Interviewer: The target is arsenate reductase from a Paracoccaceae bacterium: MRIYGLKNCDKCRKAKQNYGLNEIIDVRESPLDDTFMEQVIAQFGDSLINRSSTTWRGLSDDQRAQDIVSLLRAYPALMKRPLIQHDDGSLTVGQIGA

The starting nanobody, numbered sequentially along its chain, is: EVQLVESGGGLVQPGGSLRLSCTTSTSIRNFDIMGWYRQAPGKQRELVASIFYGGITNYADSMKGRFTISRDNARNTVFLEMNNLTTEDTAVYYCNADVDVDDDGYAEYWGQGTQVTVSS

Predicted starting complex, target first:
């Protein structure tokens, strides 16, 4: 099981604790590889972009018009989180466990 | 706690230059956006320049070509180089840092400001 997000994210820290994991993979420091990015976007699409974020509010109109891959590569904080790859290979976004 | 400390403000003649510095008490890699805002008396606070985690910069249209935002990650410092200053640039300049902590939540930090006065 792997958690992708930001180390300073409260939900990511809570998910790490609830699942008993050693680390959060910080997507600003360790970007998703191209194959995994394609898989995540194929499943979640446009819903993966957090348009309520301060990062989104800080973008120009031209910056906002980029495709999802370009947005997430340039501004990783736009990715909704935590992104969890479960042991069975399934993906979830925003779930923190119980 | 997180602190932002501006320096480099002061009195300068029209056509002059200043460099503002903003030093943070924590790694600037902890923030998604850092930037400079300014507020002249009787006016709303306005964006001057911003820099994203990845290094991409934005400028307000009236500042393009005159002002440059940059950073030194190792020294936890963000800079604003201001050239060809006019009296219209007179304001308190604020350092800002923002980070999204959740989908709906963010933390926002401000310095106390540094006065820039452009006068003959």
């Amino acid at each position: 099981m792997r958690i992708y997000g930001l180390k300073n994210c409260d939900k990511c820290r809570k998910a790490k604790q609830n699942y008993g994991l050693n680390e959060i993979i910080d997507v600003r420091e360790s970007p998703l590889d191209d194959t995994f990015m394609e898989q995540v976007i194929a499943q979640f699409g446009d819903s993966l972009i957090n348009r309520s974020s301060t990062t989104w509010r800080g973008l120009s109109d031209d910056q906002r018009a980029q495709d999802i891959v370009s947005l997430l590569r340039a501004y990783p904080a736009l990715m909704k989180r935590p992104l969890i790859q479960h042991d069975d290979g399934s993906l979830t976004v925003g779930q923190i466990g119980a | 706690e997180v602190q932002l400390v501006e320096s480099g403000g002061g009195l300068v003649q029209p056509g002059g230059s200043l460099r503002l510095s903003c030093t943070t008490s924590t790694s600037i890699r902890n923030f998604d956006i850092m930037g400079w805002y300014r507020q002249a008396p009787g006016k709303q606070r306005e964006l001057v320049a911003s820099i994203f985690y990845g290094g991409i910069t934005n400028y307000a249209d009236s500042m393009k070509g005159r002002f440059t935002i940059s950073r030194d990650n190792a020294r936890n410092t963000v800079f604003l180089e201001m050239n060809n200053l006019t009296t219209e640039d007179t304001a308190v300049y604020y350092c800002n840092a923002d980070v999204d902590v959740d989908d709906d939540g963010y933390a926002e930090y401000w310095g106390q400001g540094t006065q820039v006065t452009v006068s003959s």

Designer: Every structure and binding outcome here is a computed prediction, not a measurement.

Interviewer: I claim that F to I at position 52, D to E at 98 and D to L at 103 make a better binder than the starting design, our incumbent. Agree or disagree?

Designer: Disagree; it is predicted to bind far worse, with no reliable pose. In the incumbent, CDR2's F52 lies against target T55, G58, L59 and Y75. In CDR3, D98 hydrogen-bonds to target T54 and D103 forms a salt bridge with K11. Losing the aromatic ring may hurt, but the changes cannot be separated.

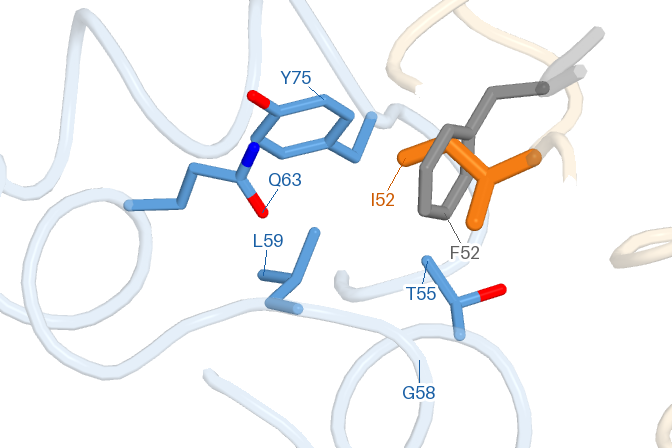
F to I at 52 near target T55, G58, L59 and Y75, with the old side chain gray, the new orange and the target blue. Each close-up shows one of several predicted models, with close polar atoms joined by dashes; the description keeps to bonds found in a majority of the models.

Interviewer: I'm curious whether N to D at 30, V to Q at 99, D to K at 102 and D to W at 103 hold the target more firmly.

Designer: Yes, more firmly by prediction, and this becomes the incumbent. W103 gives up the salt bridge but spreads across target D10, K11, K14 and I96, with a backbone hydrogen bond to D10. K102 removes a negative charge beside that aspartate, and binder V101 gains contact with target N8 and C9. D30 loses a backbone hydrogen bond to N8, while Q99 only grazes T54. Broader contact and less repulsion plausibly both help.

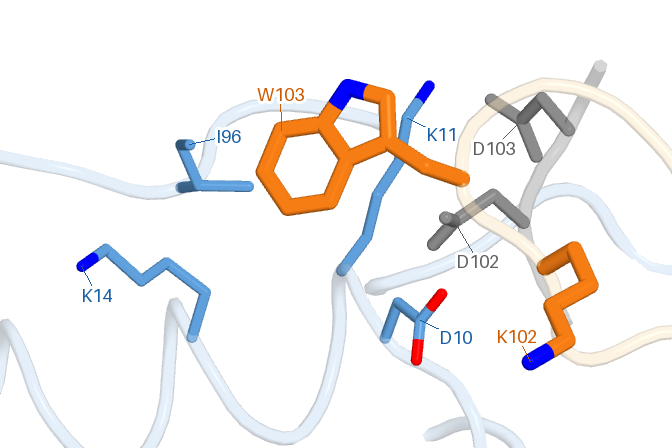
D to W at 103 and D to K at 102 near target D10, K11, K14 and I96, with the old binder laid onto the new pose.

Interviewer: Tag D to H at position 100 as better, worse or a tie.

Designer: Far worse in the prediction, which finds no dependable pose. D100, in CDR3, hydrogen-bonds to target T54 and T55, and through its backbone to R81. A bulkier, mostly neutral ring probably cannot reproduce the small carboxylate's fit.

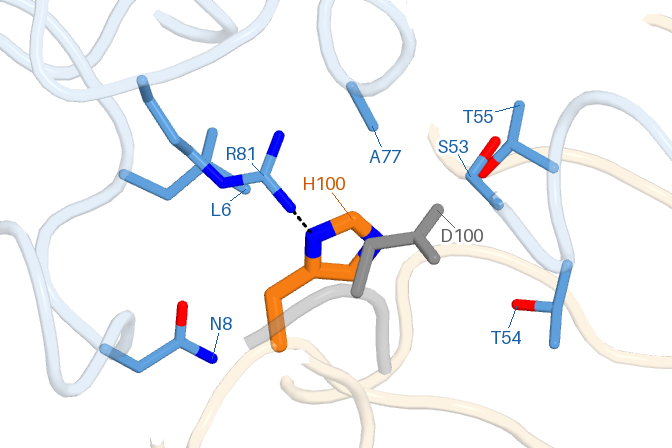
D to H at 100 among target S53, T54, T55 and R81.

Interviewer: My claim is that D to F at 32, I to G at 33, Y to I at 53 and I to D at 56 beat the incumbent.

Designer: Disagree; modelled binding is far worse, and placement is uncertain. CDR1's D32 normally pairs with target R28, which Y53 also touches. I56 rests against target A74 and Y75, probably poor company for a charge, while I33 makes little contact. No single change can be blamed.

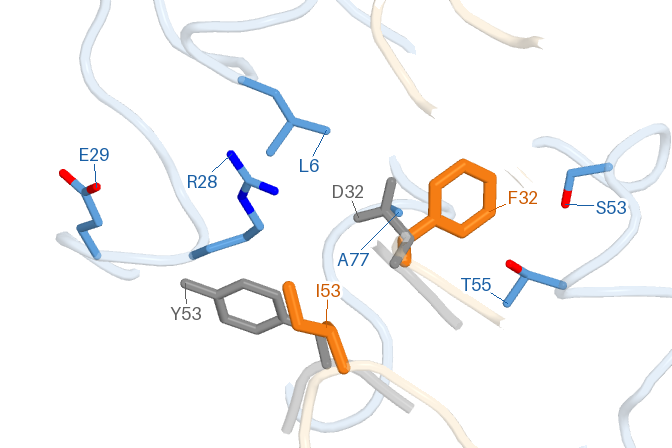
D to F at 32 and Y to I at 53 near target R28, E29 and A77.

Interviewer: Is the target held more firmly with D to G at 32, Y to N at 53, D to E at 100 and Y to M at 106?

Designer: No, far less firmly by prediction, without a credible pose. The mutant removes the side chains meeting target R28, lengthens the closely fitted D100, and loses CDR3's Y106, which touches target T54 and hydrogen-bonds to R57. Any of these could matter.

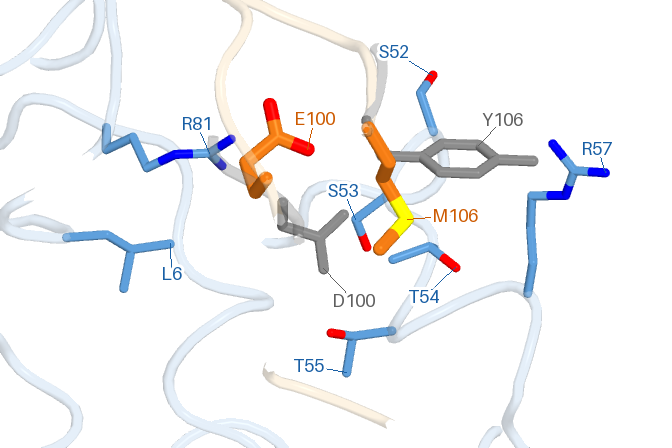
D to E at 100 and Y to M at 106 near target T54, R57 and R81, with the mutant laid onto the earlier pose.

Interviewer: Which tag goes on D to A at position 98?

Designer: Better, as computed, so it carries forward. Alanine still touches target T54, though the hydrogen bond is gone. I infer that stripping water from a charged group there costs more than that bond repays.

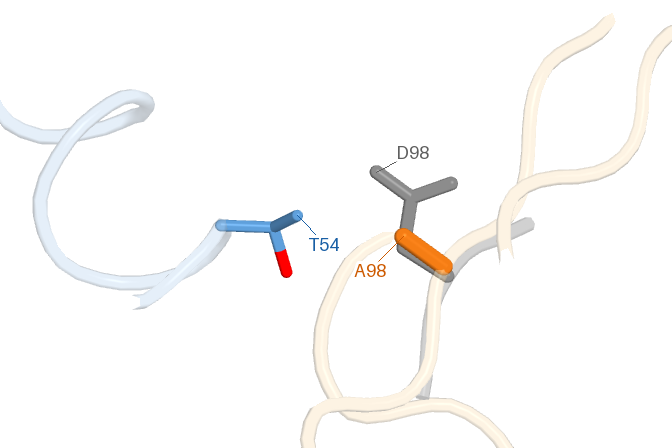
D to A at 98 beside target T54.

Interviewer: Suppose I claim an improvement from R to Q at 29, N to S at 58, V to M at 101 and Y to W at 106.

Designer: I disagree; the prediction is far worse. Q29 loses a faint contact with target R28. S58 keeps hydrogen bonds to target G58 and Q63 and adds S60, while M101 also reaches L6. W106 touches target S52 and T54 but loses R57. That loss may matter, though the contacts hardly explain so large a drop.

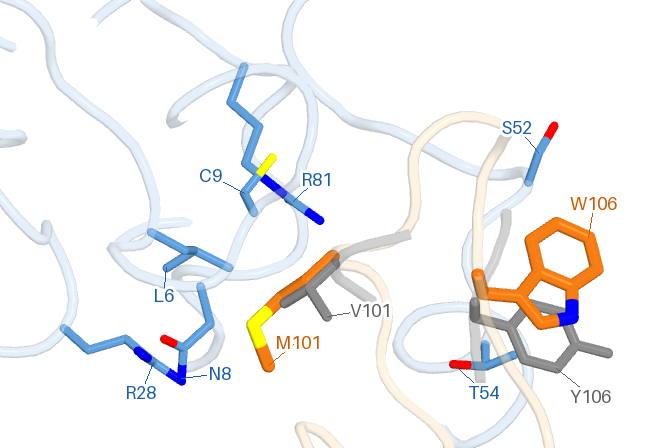
V to M at 101 and Y to W at 106 near target L6, N8, C9, S52 and T54.

Interviewer: Do I to L at 28, Y to H at 106 and A to E at 107 tighten the hold?

Designer: No, it is predicted to be looser. Binder positions 28 and 107 make no lasting contact before or after. H106 keeps T54 and the hydrogen bond to R57 but lies less closely against that arginine. Elsewhere, binder Y53 gains a hydrogen bond to target E29, and D32 leaves A77.

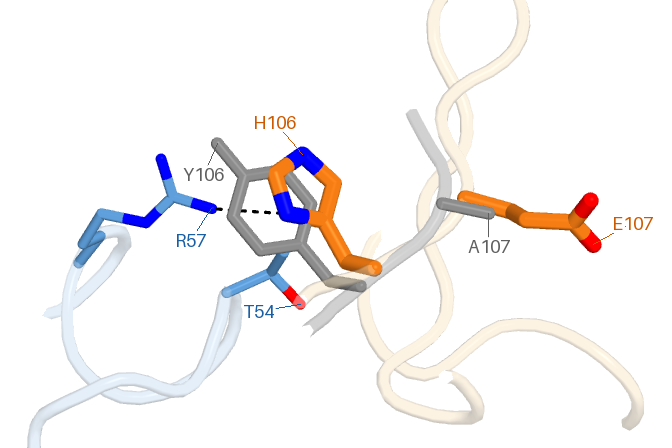
Y to H at 106 and A to E at 107, with target T54 and R57.

Interviewer: Your tag for F to N at position 52?

Designer: Far worse, with no trustworthy pose predicted. This isolates the ring covering target T55, G58, L59 and Y75. A small polar amide presumably cannot cover that largely nonpolar patch.

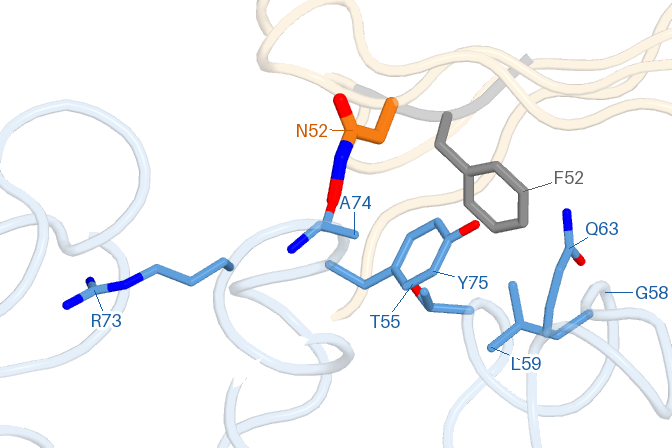
F to N at 52 facing target T55, G58, L59 and Y75.

Interviewer: I claim Y to H at position 106, alone, beats the incumbent.

Designer: Disagree; it is expected to bind worse. Histidine keeps target T54 but loses R57, hydrogen bond included. In this setting the shorter ring seems to bridge them less well.

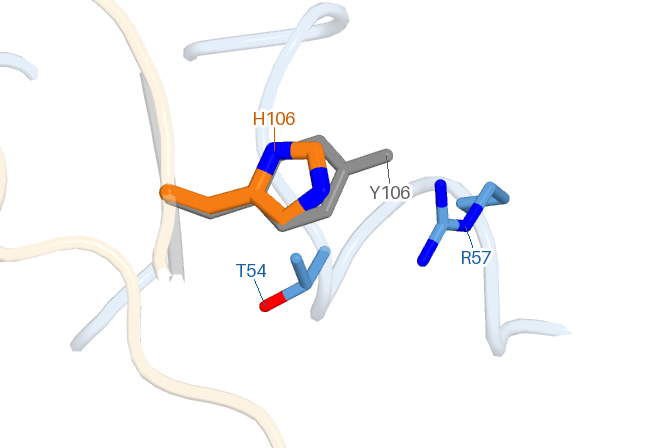
Y to H at 106 near target T54 and R57.

Interviewer: I wonder whether R to I at 29, G to R at 105 and Y to H at 106 give a firmer hold.

Designer: No, about as firm by prediction, so the incumbent stays. Position 29 still just brushes target R28, and 105 has no stable contact. Here H106 touches both T54 and R57 and hydrogen-bonds to T54. Binder D32 and Q99 also engage T54, but A98 leaves it, and D32 loses its R28 salt bridge. Gains and losses appear to cancel.

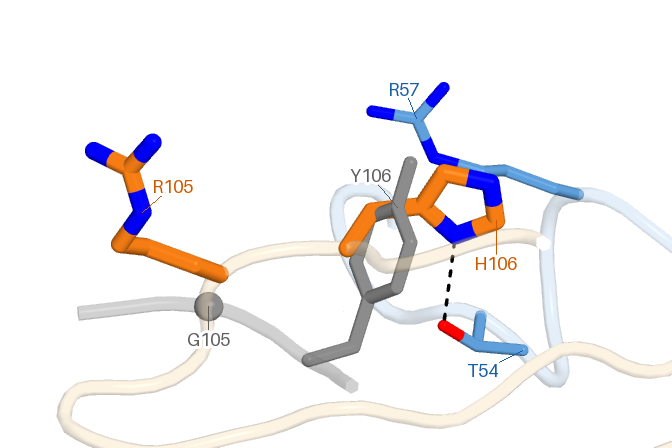
Y to H at 106 and G to R at 105, with target T54 and R57.

Interviewer: Tag F to W at 52, I to L at 56 and V to S at 101.

Designer: Far worse; the prediction cannot place it with confidence. Tryptophan may crowd F52's patch, and leucine reshapes the contact with target A74 and Y75. Serine removes valine's nonpolar surface from target N8 and C9. Their shares are unknown.

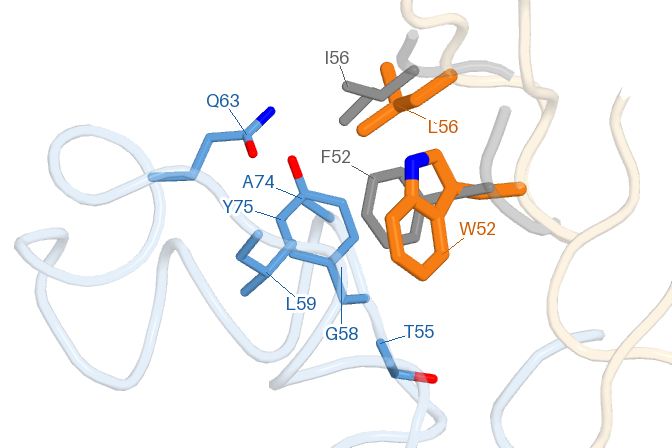
F to W at 52 and I to L at 56 near target T55, L59, A74 and Y75.

Interviewer: I claim G to R at 105, Y to H at 106 and A to E at 107 make a better binder.

Designer: Agree, far better as predicted, and it becomes the incumbent. H106 hydrogen-bonds to target T54 and lies against R57. As in the tied mutant, D32 trades R28 for T54, Q99's backbone bonds to T54, and A98 draws away. Additionally, D100 forms a salt bridge with target R81. Neither R105 nor E107 holds a target contact, so they may act by shaping CDR3. Since histidine alone fares worse, the credit goes to the combination.

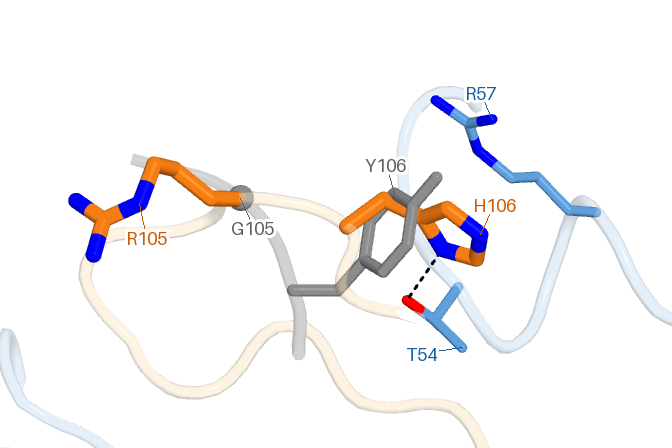
Y to H at 106 and G to R at 105, shown with target T54 and R57.

Interviewer: Does Y to I at position 53 bind the target more firmly?

Designer: No, less firmly in the prediction. Isoleucine still touches target R28, but binder D32 loses T54. A flat aromatic ring probably suits arginine better than a branched chain does.

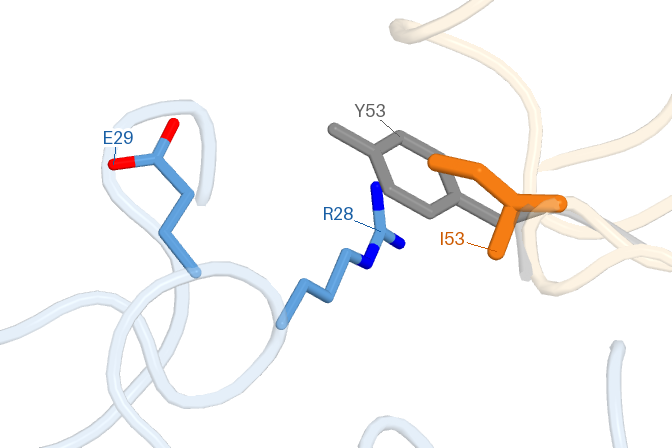
Y to I at 53 beside target R28 and E29.

Interviewer: How do you tag D to S at 32, V to F at 101 and H to T at 106?

Designer: Far worse, with the computed pose in doubt. D32 and H106 both meet target T54, and both shrink. Phenylalanine may be too bulky beside target N8 and C9, where V101 pairs its backbone with D10's. These remain untested suspicions.

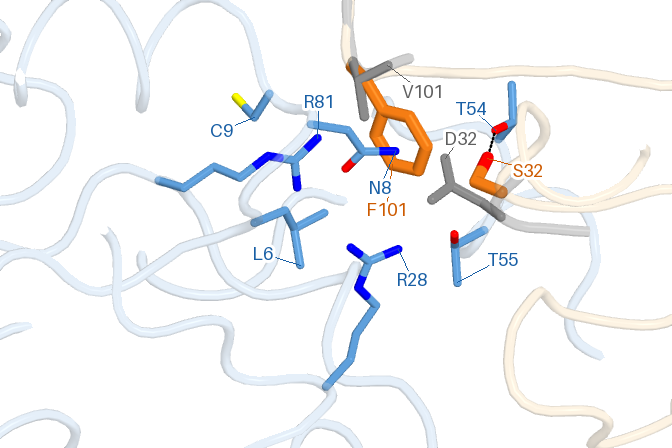
V to F at 101 and D to S at 32 near target N8, C9, R28 and T54.

Interviewer: Agree or disagree that D to G at 30, F to L at 52 and D to N at 100 improve binding?

Designer: Disagree; it is predicted to be far worse, lacking a convincing pose. D30 scarcely meets target N8. The likelier causes are losing F52's ring and neutralizing D100, since asparagine cannot form the salt bridge with target R81.

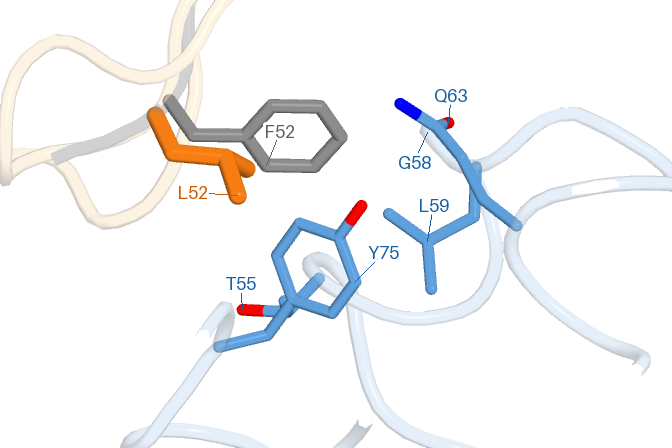
F to L at 52 facing target T55, G58, L59 and Y75.

Interviewer: Would D to Y at position 32 hold the target more firmly?

Designer: No, far less firmly as modelled, and no pose is secure. D32's only steady contact is target T54, which understates its importance. Tyrosine may be too large, or the charge may matter near target R28.

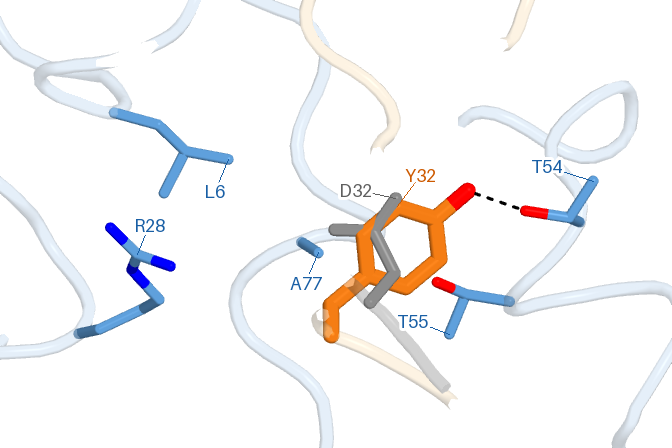
D to Y at 32 near target R28, T54, T55 and A77.

Interviewer: Tag D to T at 30, A to S at 98 and Q to L at 99.

Designer: Far worse by prediction. These positions touch the target only lightly afterward, and 99 loses its backbone hydrogen bond to T54. Binder D32 returns from T54 to R28, while V101 loses target N8 and C9. CDR3 may be sitting differently, at a cost the regained salt bridge does not cover.

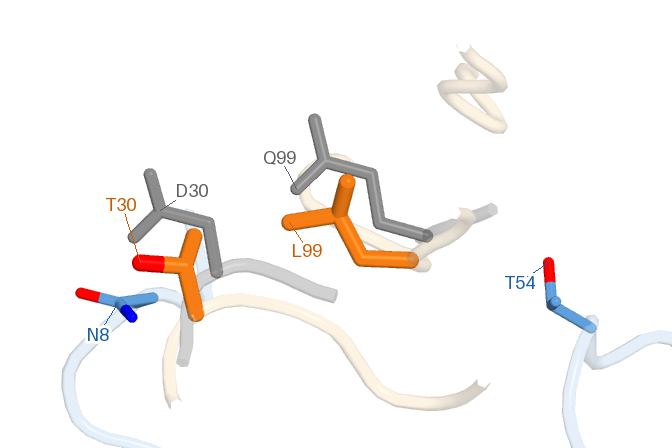
D to T at 30 and Q to L at 99 near target N8 and T54.

Interviewer: Which design is best overall?

Designer: The mutant that adds R105, H106 and E107, retaining D30, A98, Q99, K102 and W103. It is predicted to bind far better than the start, with a confidently modelled interface: EVQLVESGGGLVQPGGSLRLSCTTSTSIRDFDIMGWYRQAPGKQRELVASIFYGGITNYADSMKGRFTISRDNARNTVFLEMNNLTTEDTAVYYCNAAQDVKWDRHEEYWGQGTQVTVSS

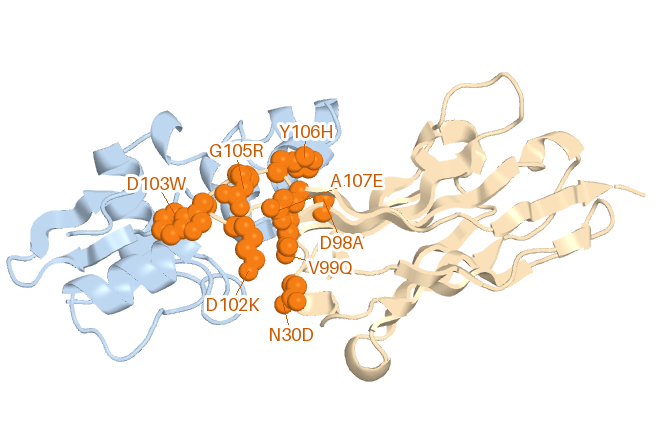
The final complex, with the target pale blue, the binder pale orange and side chains differing from the start as orange spheres.

Interviewer: What does this target want from a binder?

Designer: The predictions favor phenylalanine at 52 over target T55, G58, L59 and Y75, flanked by nonpolar I56, aromatic Y53 against target R28, and N58 hydrogen-bonding to G58 and Q63. Around target T54, they favor aspartate at 32, alanine at 98, Q99's backbone bond, and aspartate at 100 pairing with R81. Histidine at 106 spans T54 and R57, and is favored when R105 and E107 accompany it. Further along, compact V101 meets target N8 and C9, broad W103 covers D10, K11 and K14, and binder D104 forms a salt bridge with K11.

They most clearly disfavor a small polar residue at 52, bulky rings at 32 or 100, and isoleucine in place of Y53. More tentatively, they argue against an acid at 102, next to target D10.